The target is an anti-sigma factor antagonist from Acidobacteriaceae, or possibly one domain of it.

Target sequence: MSNEPLTIETAEGSTEATRILTLAGPLILSNIFDLQEDLRNHPAPTTIIDLSQVPYMDSAGMGVLINFYVSCQKHGRRLIVVAPNYRVIELFRLTRVDTLITIAASLEEAKAL

Starting binder sequence: QKKKKKGSSSGSSDEFIRKVIPIAIRIAKEFVRYVRKEGLDPSEAKSYFSFLLYNFRNVIRILLD

Here is the predicted structure of the unmutated complex.
């Protein structure tokens, strides 16, 4: 299997309080460390993770998301996940991550929260 | 006059922990099912397991802090 890269684009929302990460590529063990490091080093009151260009993820990706979510909850920060595809949302449902993490259908919807 | 109870703040944290732990376990179970079904190389499976343990250990550390 070829190593699929993960591209992380960052932007600030309309306010200083919001950080937007646009991910392109799968969230898997071989490529997840850059995301984990980025999330650790750049906490923000609200972090929006746009998954619209994420074709799939595995348990390593799930582990990073949960770890970050728990850190957010501890520090009074918000995590919003945007536009997971059918394959990713089914994984969220199987693990019940969807009962924990806020999921929005679009970036526009996430910004309105 | 009613007395302020420590438990309301503590209860919120305990409730959060009780919600997170079963989810972490489900993630680990789904990984184990994947390994069994796909017959992953033992070295690759070990790397994934080590990474999951690292992240869950960190979750527990944050929750206990």

All structures and binding effects described here are predicted by computer, and none has been measured in a laboratory.

Can I order the binder with K2L without worrying about losing binding?

Result: Yes, binding is predicted to hold about steady. Neither lysine nor leucine makes a lasting target contact from this spot near the start of helix 1. The starting design remains the current lead.

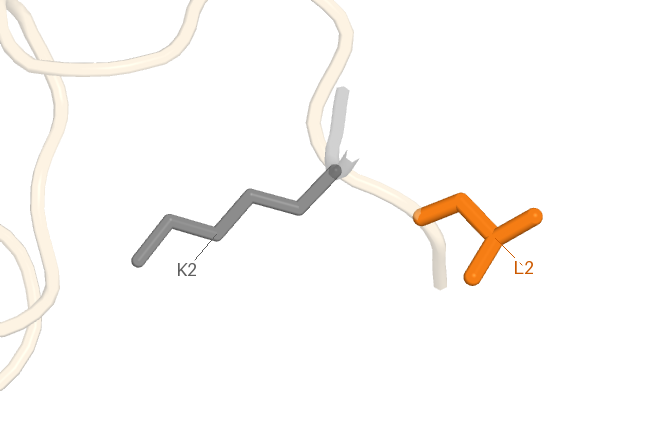
K2L, with the old binder laid onto the new pose and no target residue near enough to draw; close-ups show old side chains in gray, new ones in orange and target residues in blue. These views use one predicted model apiece and draw its polar contacts as dashes; the discussion ignores those that don't recur across predictions.

Does I23Y leave binding unchanged?

Result: No, predicted binding falls sharply, and the change is dropped. The binder's I23, in helix 1, rests against target R96, V97 and L100. The variant has no reliable pose, but a bulky, polar-tipped ring plausibly fits poorly where a compact hydrophobic side chain sits.

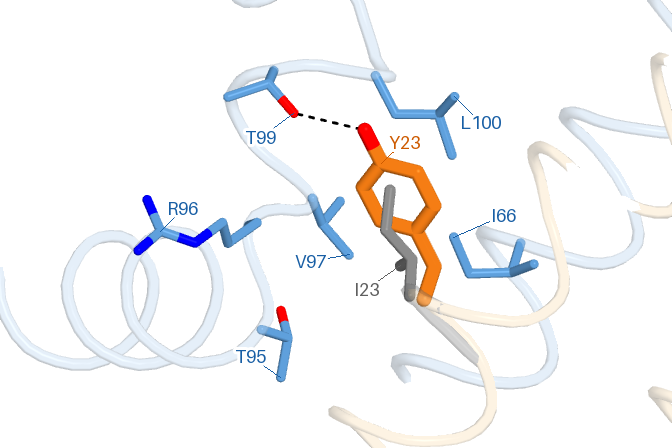
I23Y with target I66, T95, R96, V97, T99 and L100.

Tell me whether K19L affects how the binder binds the target.

Result: It seems to: modelled binding weakens greatly, so K19 stays. This helix 1 lysine lies against target T99 and L100 and hydrogen-bonds to the T99 backbone. Leucine cannot donate that bond, which may contribute, though the variant's placement is too uncertain to tell.

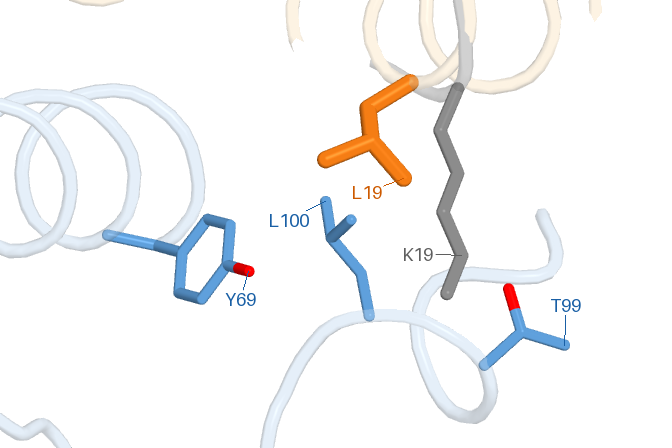
K19L, laid onto the earlier design's pose, with target Y69, T99 and L100.

Can I order F51P without risking a loss of binding?

Result: No, binding is expected to drop, and the change is set aside. The binder's F51, in helix 2, covers a mostly hydrophobic target patch of L29, I32, F33, Q36, A60 and V64. Proline reaches only L29, and binder Y48 also loses contact with target A60. The missing ring is a likely cause, and proline may strain the helix too.

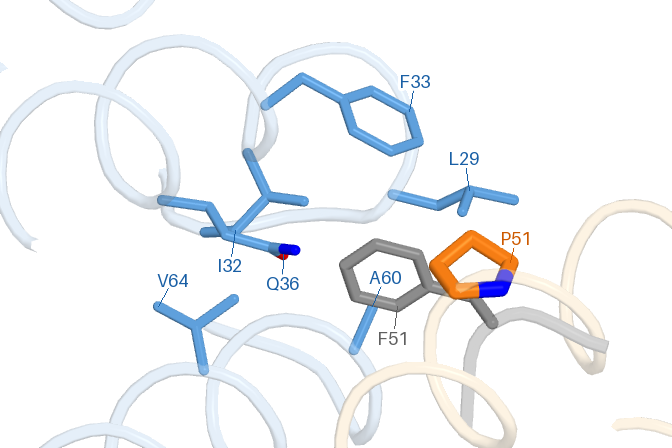
F51P with target L29, I32, F33, Q36, A60 and V64.

Does K19S leave binding as it is?

Result: No, computed binding goes down, and lysine again stays. Serine only grazes target L100 and gives up both the packing and the hydrogen bond at T99. Since leucine also fares poorly, this binder position may need lysine's combination of reach and a charged tip.

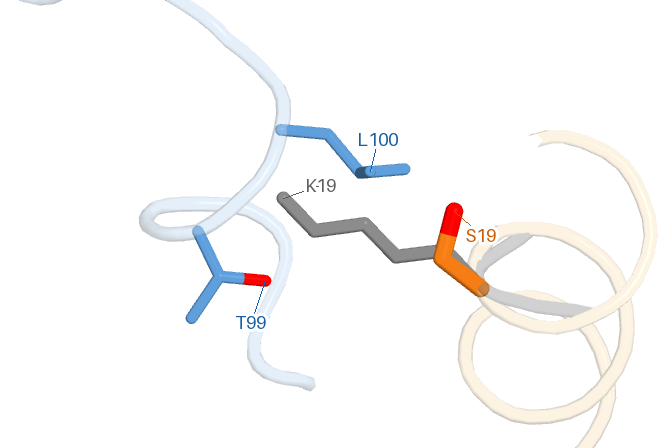
K19S with target T99 and L100.

Tell me whether Y48Q has any effect on binding.

Result: It seems to: predicted binding improves, and this variant becomes the current lead. The binder's Y48, in helix 2, lies against target L29, D58 and A60 and hydrogen-bonds to D58. Glutamine retains the L29 contact and hydrogen-bonds to target S59 instead. A slimmer, flexible amide may suit this polar spot better than a rigid ring.

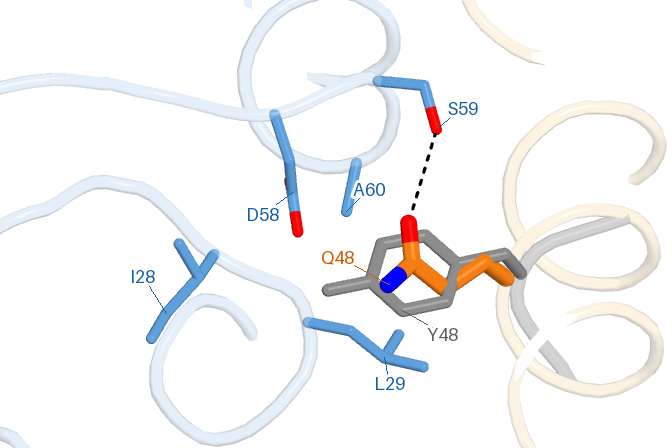
Y48Q with target I28, L29, D58, S59 and A60.

Can I order R26I, E44K and F51I together without worrying about losing binding?

Result: No, a large loss is predicted, with no dependable pose, and none is kept. In the current lead, binder R26 in helix 1 hydrogen-bonds to the backbone of target L94 and lies along T95 and R96, despite sharing R96's positive charge. In helix 2, E44 has no stable contact, while F51 covers the hydrophobic patch. Losing the arginine's bond or the aromatic ring could each hurt, but the effects cannot be separated.

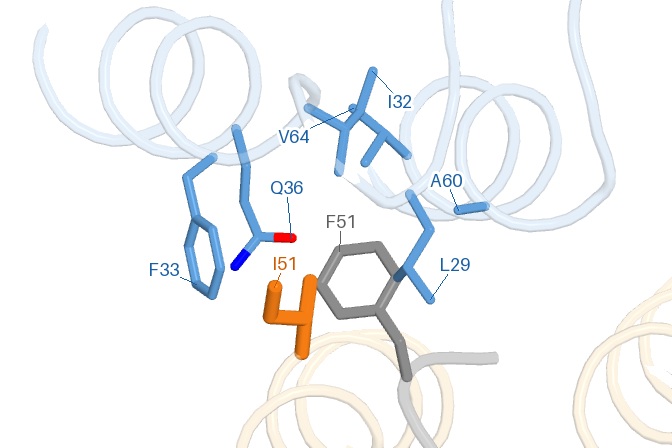
F51I with target L29, I32, F33, Q36, A60 and V64.

Does A28L leave binding unchanged?

Result: No, modelled binding goes up, and A28L joins Y48Q in the current lead. Neither alanine nor leucine at this helix 1 position touches the target consistently, so contacts do not explain the gain. Better packing within the binder is one possibility.

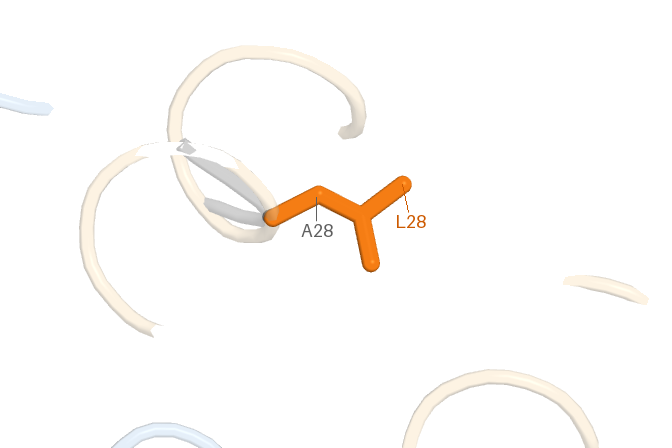
A28L, with no target residue close enough to draw.

Tell me whether D65N affects how the binder binds.

Result: It doesn't appear to in the predictions, and the current lead stands. D65, in the loop ending the binder, forms a salt bridge with target K74, whereas neutral asparagine only brushes that lysine. The bridge probably adds little, as is common for exposed charge pairs.

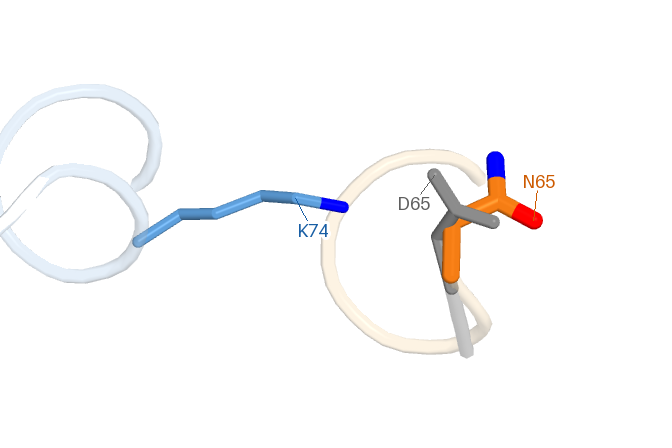
D65N with target K74.

Can I order N58Q without giving up binding?

Result: Yes, binding is expected to stay about level, though the change is not adopted. The binder's N58, in helix 2, sits against target N67. The longer glutamine makes only glancing contact, which suggests that close packing here is dispensable.

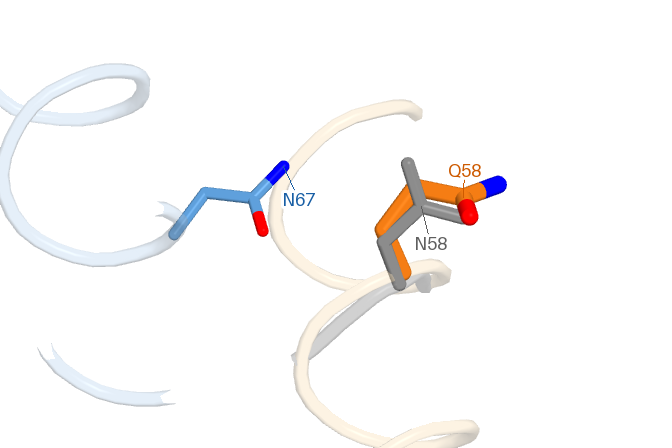
N58Q with target N67.

Does S47R leave binding where it is?

Result: Yes, computed binding is essentially unchanged, and the current lead keeps S47. Serine and arginine at this helix 2 position both just skim target L29, so the added length and charge find no new partner.

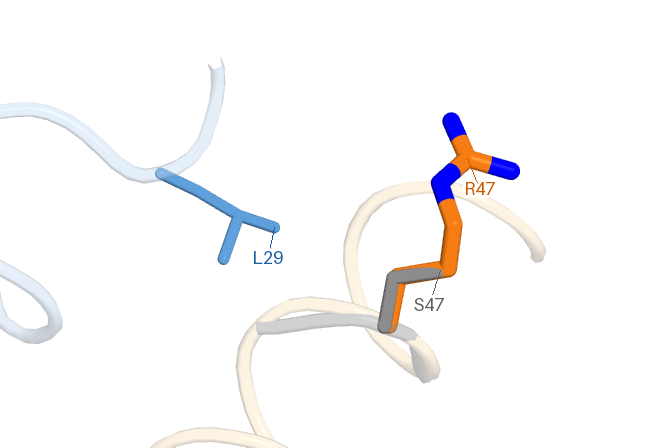
S47R with target L29.

Tell me whether combining K4P, S47R and D65N affects binding.

Result: It doesn't appear to in the model, and none is carried forward. Binder position 4, in helix 1, has no lasting target contact as lysine or proline, and position 47 still only grazes target L29. At the binder's end, N65 trades the salt bridge for a backbone hydrogen bond with target K74. The outcome agrees with those of S47R and D65N alone.

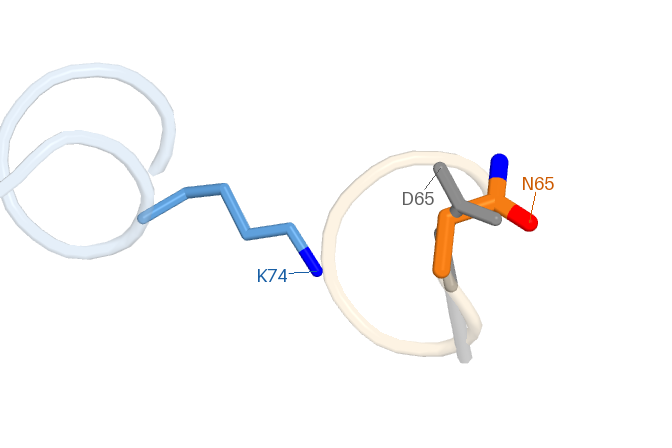
D65N with target K74.

Can I order S13R, Y34E and N55E together without worrying about losing binding?

Result: Yes, binding is predicted to improve, and all three enter the current lead. In binder helix 1, position 13 has no steady target contact before or after. Y34 has none either, but E34 settles against target D58 and S59 and hydrogen-bonds to both the side chain and backbone of S59, despite D58's nearby negative charge. In helix 2, E55 preserves N55's hydrogen bonds to target Q36 and N67, adds a backbone hydrogen bond with N67 and loses contact with G63.

The surrounding packing shifts too. Binder I23 gains target I66, I27 gains S59, and E30 moves from L94 to M62, while binder F31 loses target S59 and binder V59 loses I66. The added hydrogen bonds may account for the improvement, but no single change can be credited.

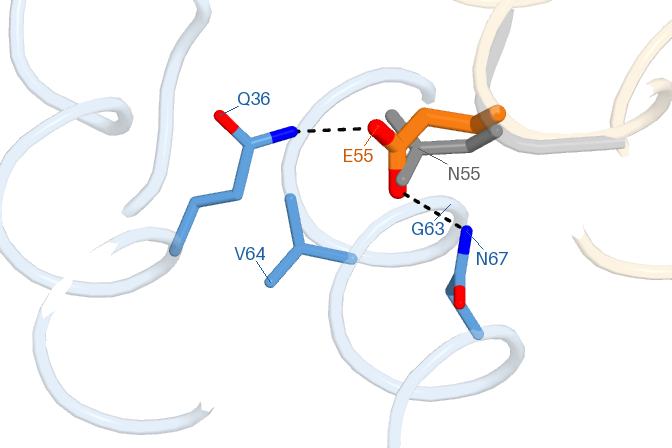
N55E with target Q36, G63, V64 and N67.

Does the combination of F56R, V59S and I62F leave binding unchanged?

Result: No, predicted binding drops steeply, no trustworthy pose emerges, and the set is discarded. All three lie in binder helix 2. In the current lead, F56 grazes target G63, V59 rests on N67 and V70, and I62 meets V70, S71 and K74. Two hydrophobic side chains turn polar and a third grows bulkier, which could disrupt this face or the binder's fold, though the responsible change is unknown.

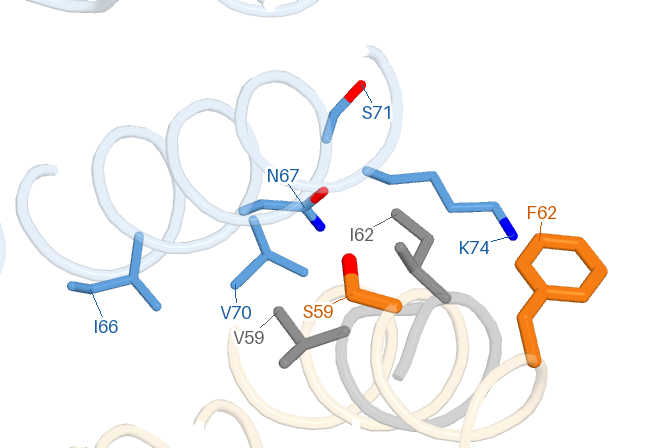
I62F and V59S, laid onto the earlier design's pose, with target I66, N67, V70, S71 and K74.

Tell me whether I62Y affects how the binder binds the target.

Result: It seems to: modelled binding weakens, so I62 stays. Tyrosine holds none of isoleucine's contacts with target V70, S71 and K74. Binder V59 also loses target N67 and binder L63 loses V70, although binder E55 picks up G63 and V64. The ring may be too large to seat here, loosening the end of helix 2.

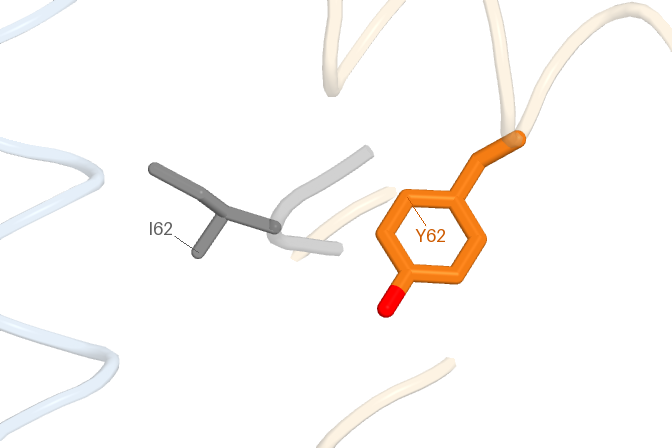
I62Y, with the old binder laid onto the new pose and no target residue close enough to draw.

Can I order N58Q on the current lead, which now carries E55, without losing binding?

Result: Yes, binding is again expected to hold about steady, and the current lead is retained. Binder N58 now hydrogen-bonds to target N67 as well as resting against it, whereas glutamine scarcely reaches it. The salt bridge from binder D65 to target K74 also disappears, suggesting that neither interaction is essential.

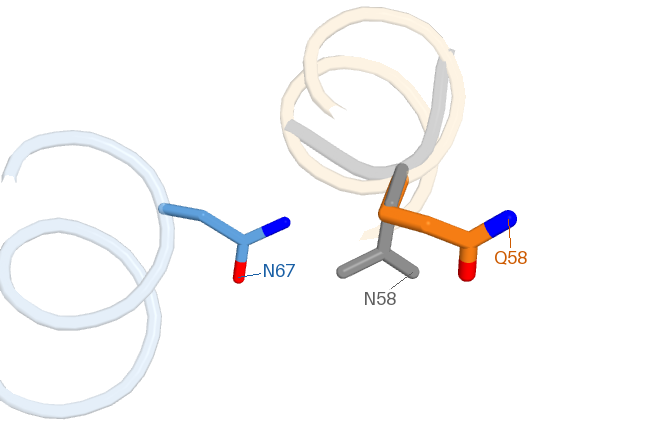
N58Q with target N67.

The best design overall carries S13R, A28L, Y34E, Y48Q and N55E. It has a confidently modelled interface and is predicted to bind far better than the starting design.

Final binder sequence: QKKKKKGSSSGSRDEFIRKVIPIAIRILKEFVREVRKEGLDPSEAKSQFSFLLYEFRNVIRILLD

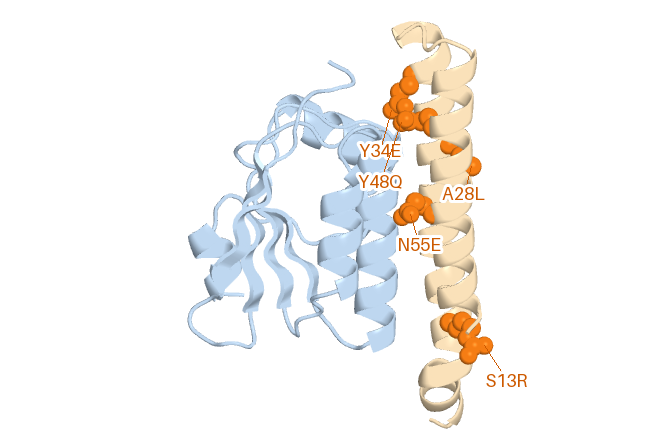
The whole final complex, with the target in pale blue, the binder in pale orange and side chains that differ from the start as orange spheres.

Against this target, the predictions favor well-fitted hydrophobic side chains on both binder helices. Binder F51 supplies an aromatic ring for the patch around target L29, I32, F33 and V64. Compact I23 meets target I66, V97 and L100, while I62 lies against target V70. Binder F16, V20, V59 and L63 also gather on V70, and I27 meets target M62 and I66, though none of these is changed alone.

Around that packing, the predictions favor flexible polar side chains: binder Q48 and E34 at target D58 and S59, and binder E55 at target Q36 and N67, with the two glutamates supported only as part of a group. Lysine is preferred at binder position 19, although in the final model it touches only target L100. Leucine is preferred at position 28, for reasons the contacts leave open. Binder positions 2, 4, 47, 58 and 65 tolerate the changes tried.

The predictions argue against tyrosine at binder positions 23 and 62, leucine or serine at 19 and proline at 51. They also disfavor the combined changes that remove binder R26 and F51, or F56, V59 and I62.